# Substitutions in a minibinder against a bacterial COG1058 ADP-ribose pyrophosphatase

The target was a bacterial ADP-ribose pyrophosphatase of the COG1058 family / nicotinamide-nucleotide amidase.

Target sequence: MASLPLDPSLEARINAASLGGASFTIATAESCTGGDIARRITRIGGSSAYFTGGVVAYSNDVKTGLLGVPGSIIADAGAVSEPCARAMAEGVRDLLGTDLAVSTTGIAGPAGGTARKPVGLVYIALAHAGGTIVEKHHFTGDREAVIDAASERSLAMLLEAVRTAG

Starting binder sequence: RIKDMKKIYRSPDGIEYLAEIDEKGLTVRPIEPVEELPVILHREAKNFNESRQRIVDFLDKNFELLSSEEFS

Here is the predicted structure of the unmutated complex.
Amino acid sequence: MASLPLDPSLEARINAASLGGASFTIATAESCTGGDIARRITRIGGSSAYFTGGVVAYSNDVKTGLLGVPGSIIADAGAVSEPCARAMAEGVRDLLGTDLAVSTTGIAGPAGGTARKPVGLVYIALAHAGGTIVEKHHFTGDREAVIDAASERSLAMLLEAVRTAG
Amino acid sequence: RIKDMKKIYRSPDGIEYLAEIDEKGLTVRPIEPVEELPVILHREAKNFNESRQRIVDFLDKNFELLSSEEFS
């Protein structure tokens, strides 16, 4: 049975870690999630103490020009790929000078999928001082369901990293 | 000391953005109709001046500046 709404959200749990004395800063680089991760974080009052900022990087120009994703990664593997997700998370972590960063790139649909890269394919990366973890996911459902699932998993990865760091 | 400012840019696809620097930091957001923030950078960032300059340089290079206001 899924938990009822009494359970605190992942973003509330990240906030609680900060209130409990954990020291960390977070940045986001979002493509397919469209800013939903940043919105969930920022709707918690006081989140500016640990949420430094974020970038919504729909276009390849934002990925390459602002986040520093090498153009060769996009040409070779595409924007929806493990190396792109990795470079996005590392890029925003460097740009904003944070301890942690999470990135999303994928195909939320309803259009944009191929046999090789179907709708629901999302790469999520978490960058930290020890390196970068990249997860490949095949989320199900419509566009909103894919975005919601990618955001939820991204926040879970952030929370795990905050608890490990602290 | 960085002055507060407001700038309006137009992206190549015709979307108008408001870039603001104030005591809270830098935000860049679409003007209408607004649900999404393309960039947030909070004032507390360790590299605020460097990060801000990189973001503004990107906007100046890639977007059309429509207006600019500075405050002191």

All structures described here, and all gains, losses and ties in binding, were computed rather than measured.

## V39Q and L41N

Binder V39 and L41, both in strand 4, lightly touched the target, V39 at G54, V55 and L66 and L41 at T52, G53 and L96. The mutant was predicted to bind more loosely than its parent, the starting design, and was dropped. It could not be placed reliably on the target. Polar amides may have suited this largely nonpolar patch poorly.

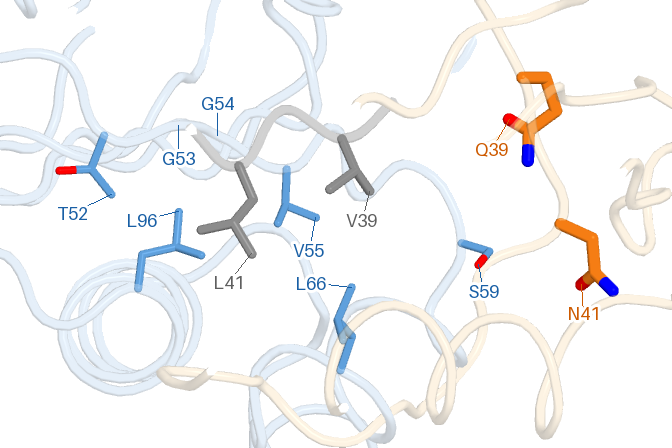
V39Q and L41N laid onto the parent's pose, with old side chains gray, new ones orange, and target T52, G53, G54, V55, L66 and L96 blue. These views use one predicted model apiece and draw its polar contacts as dashes; a bond that most other predictions lack is treated as absent in the text.

## E36G and R52A

Binder loop residue E36 grazed target G34, while R52 in helix 1 had no stable contact. This mutant was expected to show far stronger binding and became the parent. Neither new residue held a contact, but the pose shifted. Binder V39 gained packing and a backbone hydrogen bond with target V56, I40 exchanged its bond to target G54 for packing against L66, and binder H42 left target F51. Glycine's flexibility may have let the strand resettle, although neither substitution was tested alone.

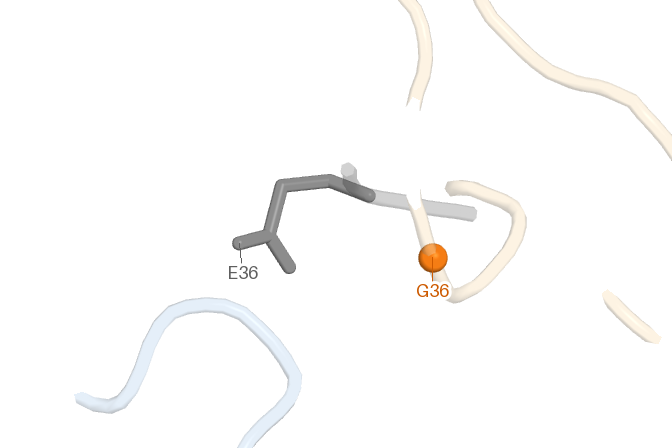
E36G, with the old binder laid onto the new pose and no target residue close enough to draw.

## I55T and F58D

In binder helix 1, I55 rested against target L95, and F58 covered target D61, V62, G65 and L66. The substitutions were predicted to strongly disfavor complex formation and were discarded. No dependable pose emerged. The helix probably lost hydrophobic anchoring, and aspartate may also have been repelled by target D61.

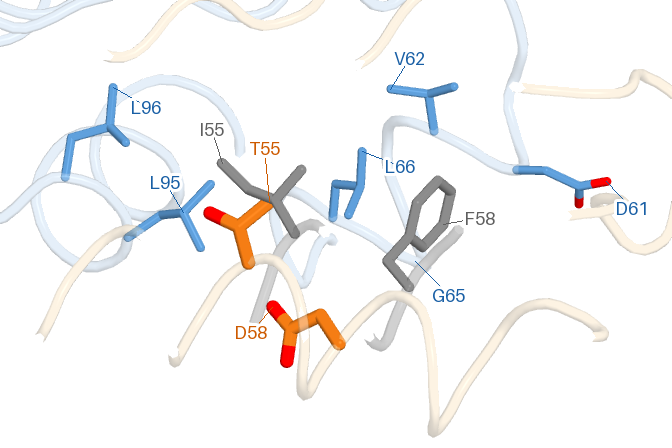
I55T and F58D beside target D61, V62, G65, L66, L95 and L96.

## P12K and R43P

Binder loop residue P12 had no lasting contact, whereas R43, also in a loop, hydrogen-bonded to target S47 and the backbones of F51 and T52, and lay against S48 and F51. The computed effect on affinity was highly detrimental, so the parent stayed. K12 only brushed target D61, P43 held no contact, and the pose shifted. Proline lacks both a backbone NH and arginine's reach, which plausibly explained the lost bonds.

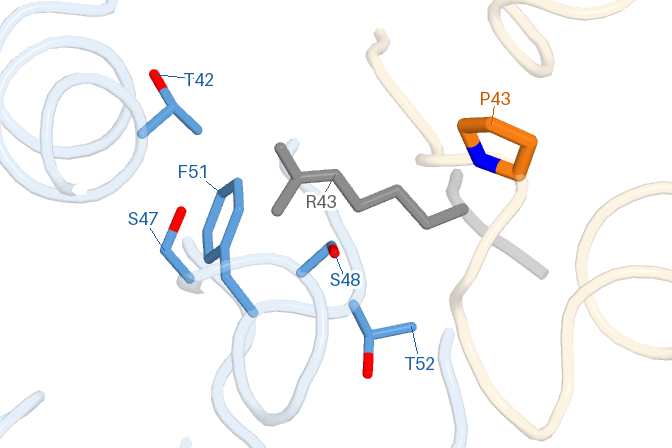
R43P with target T42, S47, S48, F51 and T52.

## K3E and R43P

This mutant again replaced binder R43, the partner of target S47, S48, F51 and T52, now together with K3, a binder loop residue without stable contacts. The pair greatly weakened predicted binding and was dropped. Its placement was uncertain. Two large losses sharing R43P pointed to the proline, without isolating it.

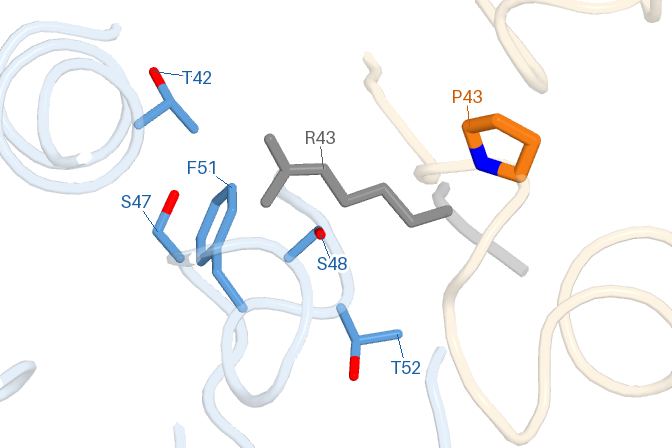
R43P near target T42, S47, S48, F51 and T52.

## V39K and R43I

Binder V39 leaned on target V56 and shared a backbone hydrogen bond with it, while binder R43 engaged target S47, S48, F51 and T52. With these substitutions, modelled affinity fell sharply, and the parent was kept. No reliable complex was obtained. Isoleucine cannot make side-chain hydrogen bonds, and lysine, like glutamine earlier, may have been too polar for position 39.

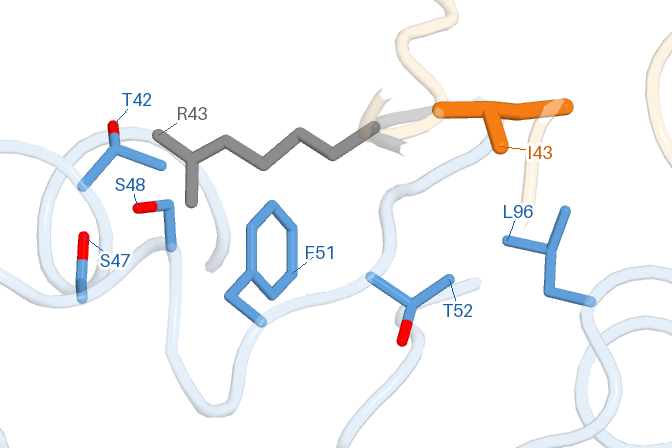
R43I with target T42, S47, S48, F51, T52 and L96.

## E23G and E44D

Neither E23 nor E44, both in binder loops, touched the target consistently. The mutant was flagged as probably looser than the parent in the prediction and was set aside. The new residues made no stable contacts either, yet the pose shifted, and the backbone bond to target V56 passed from binder V39 to P38. Contacts at the substituted sites did not explain the loss.

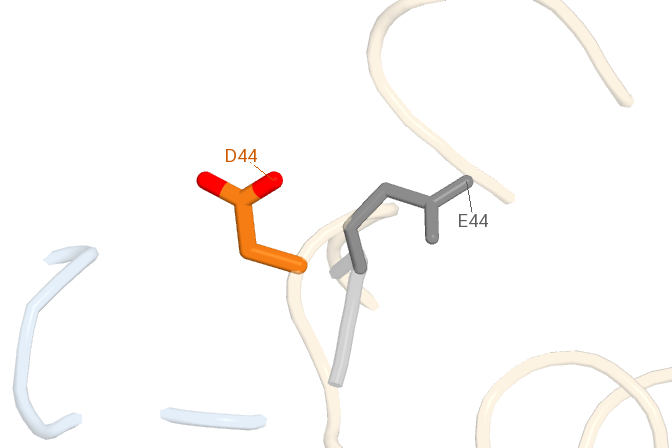
E44D, with no target residue near enough to draw.

## I40V and S51A

Binder I40 in strand 4 nestled against target V55 and L66, and S51 in helix 1 grazed target L95. This mutant was expected to show much weaker binding and was not retained. In a shifted pose, V40 made only a backbone bond to target G54, A51 brushed target L96, and binder V39 and L41 lost their backbone bonds to the target. Valine may have been too short to preserve the packing, although removing the serine hydroxyl could also have mattered.

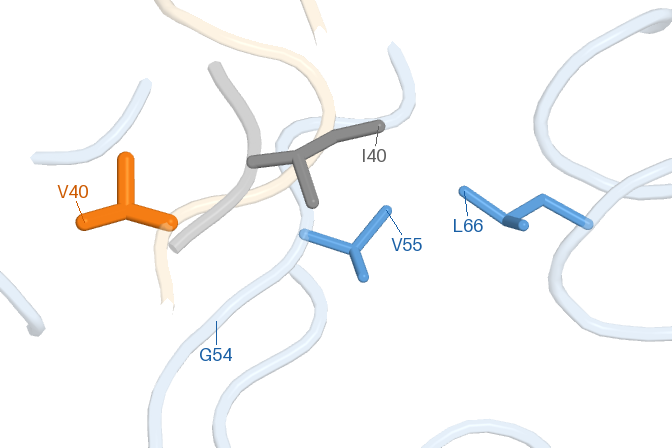
I40V beside target G54, V55 and L66.

## L37S and I40E

Binder loop residue L37 lay against target R39, and binder I40 against target V55 and L66. The substitutions were predicted to disfavor complex formation heavily, leaving the parent in place. The pose shifted, with S37 skimming target V56 and E40 making only a backbone bond to target G54. Replacing two hydrophobic side chains with polar ones probably cost packing that the rearranged backbone bonds could not make up.

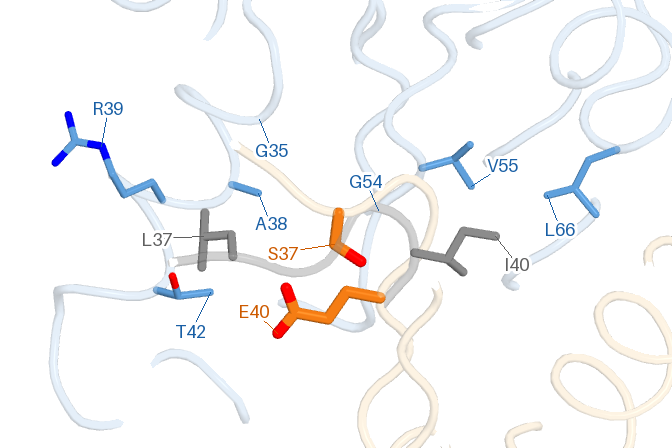
L37S and I40E with target G35, A38, R39, T42, G54, V55 and L66.

## L37W and R54H

Binder L37 contacted target R39, while R54 in helix 1 formed a salt bridge with target D94 and rested on L95. The expected effect on affinity was severely detrimental, and the mutant was dropped. The binder adopted a different pose, with W37 at target V56 and H54 bonded to the target D94 backbone beside L96 and G97. Histidine, shorter and mostly neutral, probably could not sustain the salt bridge, and tryptophan's bulk may have encouraged the move.

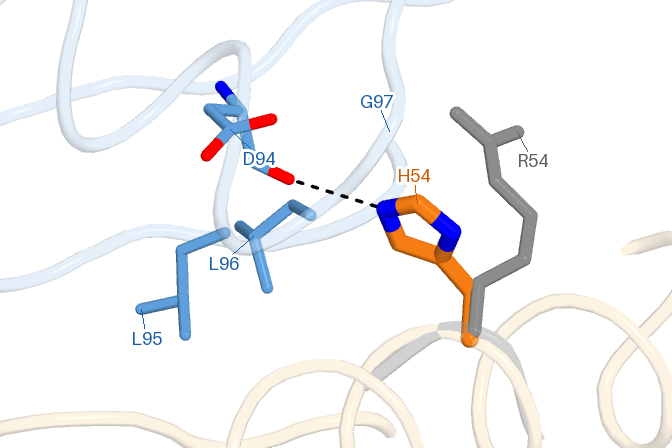
R54H, with the old binder laid onto the new pose, near target D94, L95, L96 and G97.

## L37F and A45L

Both sites lay in binder loops, L37 against target R39 and A45 just reaching target T52. The pair greatly weakened modelled binding and was discarded. No trustworthy pose was found. Either larger side chain may have crowded the interface.

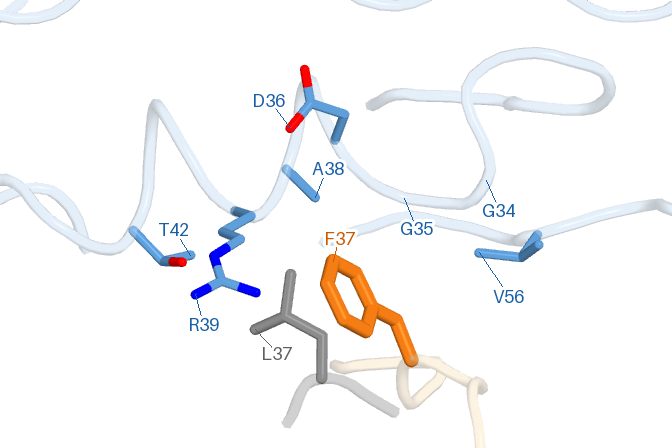
L37F laid onto the parent's pose, near target G34, G35, D36, A38, R39, T42 and V56.

## P38R and S72N

Binder P38 in strand 4 made only glancing contact with target V56, and the binder's terminal S72 had no stable partner. With these substitutions, predicted affinity rose, and the mutant became the parent. R38 took over packing and backbone bonding with target V56 from binder V39, while N72 stayed unengaged. In the shifted pose, binder E35 met target Y58 and formed a salt bridge with R143, binder L37 reached target V62, and binder I40 left target L66. Removing proline may have eased strand pairing, although its contribution was not isolated.

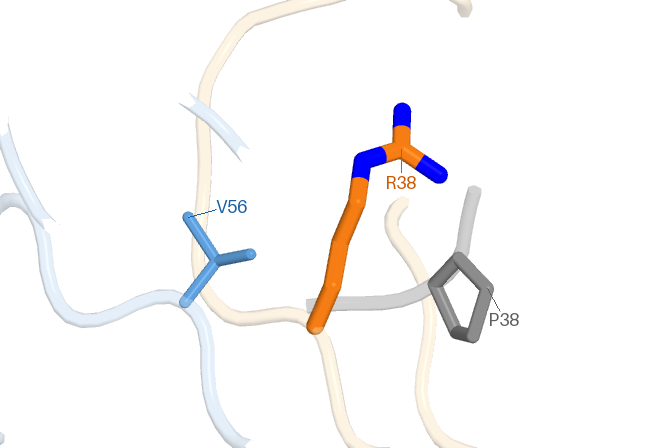
P38R beside target V56, with the old binder laid onto the new pose.

## R38F and H42K

In binder strand 4, R38 paired with target V56, while H42 lay against target S48 and F51 and bonded to the T52 backbone. The mutant was predicted to be about indistinguishable from the parent, which was kept. Both backbone bonds survived, with F38 against target V56 and K42 against target F51 and T52. Binder V39 gained contact with target V55, and binder E44 lost its hydrogen bond to target S48. These positions appeared to depend more on backbone pairing than on a particular side chain.

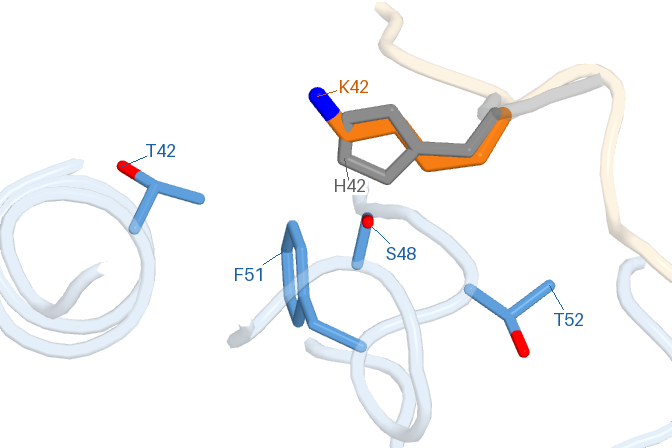
H42K with target T42, S48, F51 and T52.

## G36V and I40Q

Binder G36 lightly touched target V56 and Y58, and binder I40 shared a backbone bond with target G54. This mutant was expected to show weaker binding and was not carried forward. Both sites kept those contacts; elsewhere, the binder gained packing with target V55 and T52, but its E44 lost the bond to target S48. The contacts offered no clear explanation, though a stiffer loop or a more polar strand may have contributed.

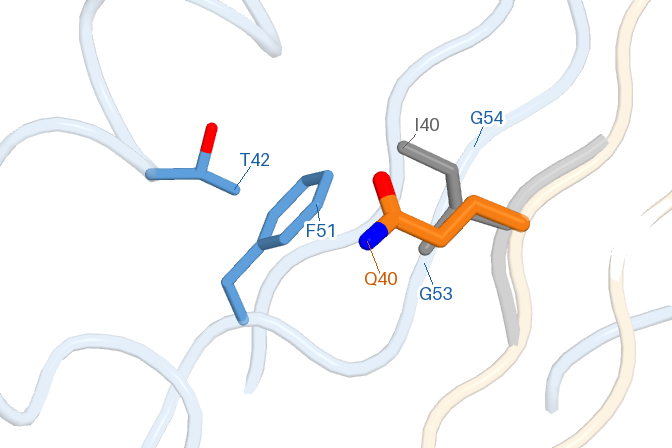
I40Q near target T42, F51, G53 and G54.

## R38N and S51D

Binder R38 paired with target V56, while S51 in helix 1 hydrogen-bonded to the target L95 backbone and touched L96. The substitutions were predicted to strongly disfavor complex formation, and the parent stayed. N38 preserved arginine's contacts, but D51 lost the hydrogen bond. Binder R54 traded its salt bridge with target D94 for a bond to the L95 backbone, and binder I55 left target L95. This implicated D51, whose carboxylate cannot donate a hydrogen bond and may have been repelled by target D94.

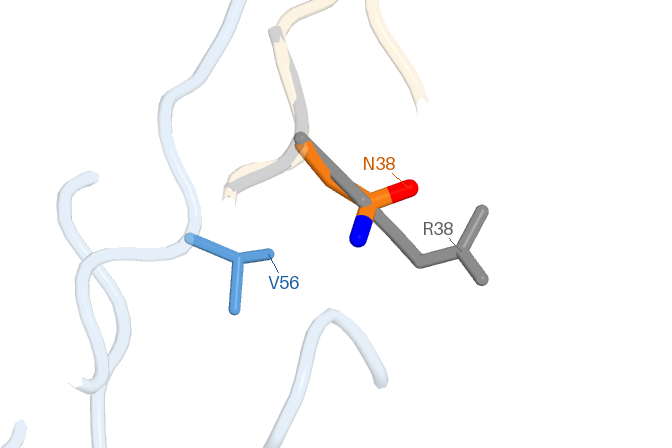
R38N beside target V56.

## E32T and G36K

Binder loop residue E32 had no persistent contact, and G36 skimmed target V56 and Y58. The computed effect on affinity was strongly detrimental, and the mutant was dropped. Its pose could not be assigned with confidence. The loop may have needed glycine at position 36, or the more positive charge may have been unfavorable near target R143.

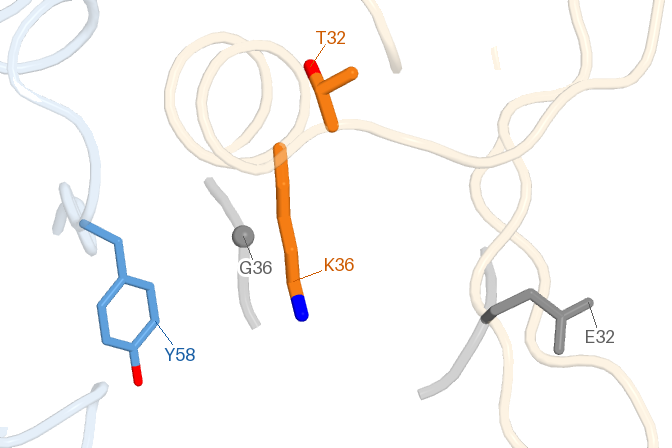
E32T and G36K laid onto the parent's pose, with target Y58.

## Final design and predicted preferences

The best design of the series carried E36G, P38R, R52A and S72N. It had a confidently modelled interface and was predicted to bind far better than the start.

Final binder sequence: RIKDMKKIYRSPDGIEYLAEIDEKGLTVRPIEPVEGLRVILHREAKNFNESAQRIVDFLDKNFELLSSEEFN

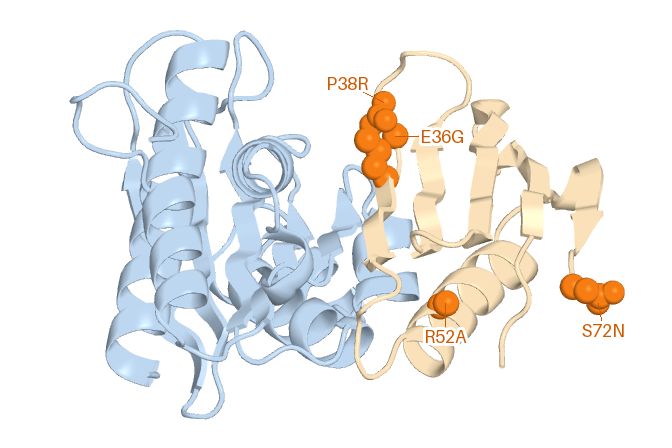
The whole final complex, with the target pale blue, the binder pale orange, and side chains that differ from the start as orange spheres.

The predictions favored a binder strand pairing through its backbone at positions 38, 40 and 42 with target V56, G54 and T52. Arginine and histidine at binder positions 38 and 42 served about as well as phenylalanine and lysine. Nearby, the best designs kept glycine at 36, leucine at 37 and the hydrophobic V39, I40 and L41, with an acidic E35 reaching target R143. On the binder helix, the predictions favored a small hydrogen-bond donor at 51, arginine at 54 for target D94, an aliphatic side chain at 55 for target L95, and an aromatic ring at 58 over target V62, G65 and L66.

They argued against proline or isoleucine in place of binder R43, polar replacements at the hydrophobic positions, aromatics at 37, larger residues at 36, and acids at 51 or 58. Because all substitutions came in pairs, each preference at a single position remained an inference.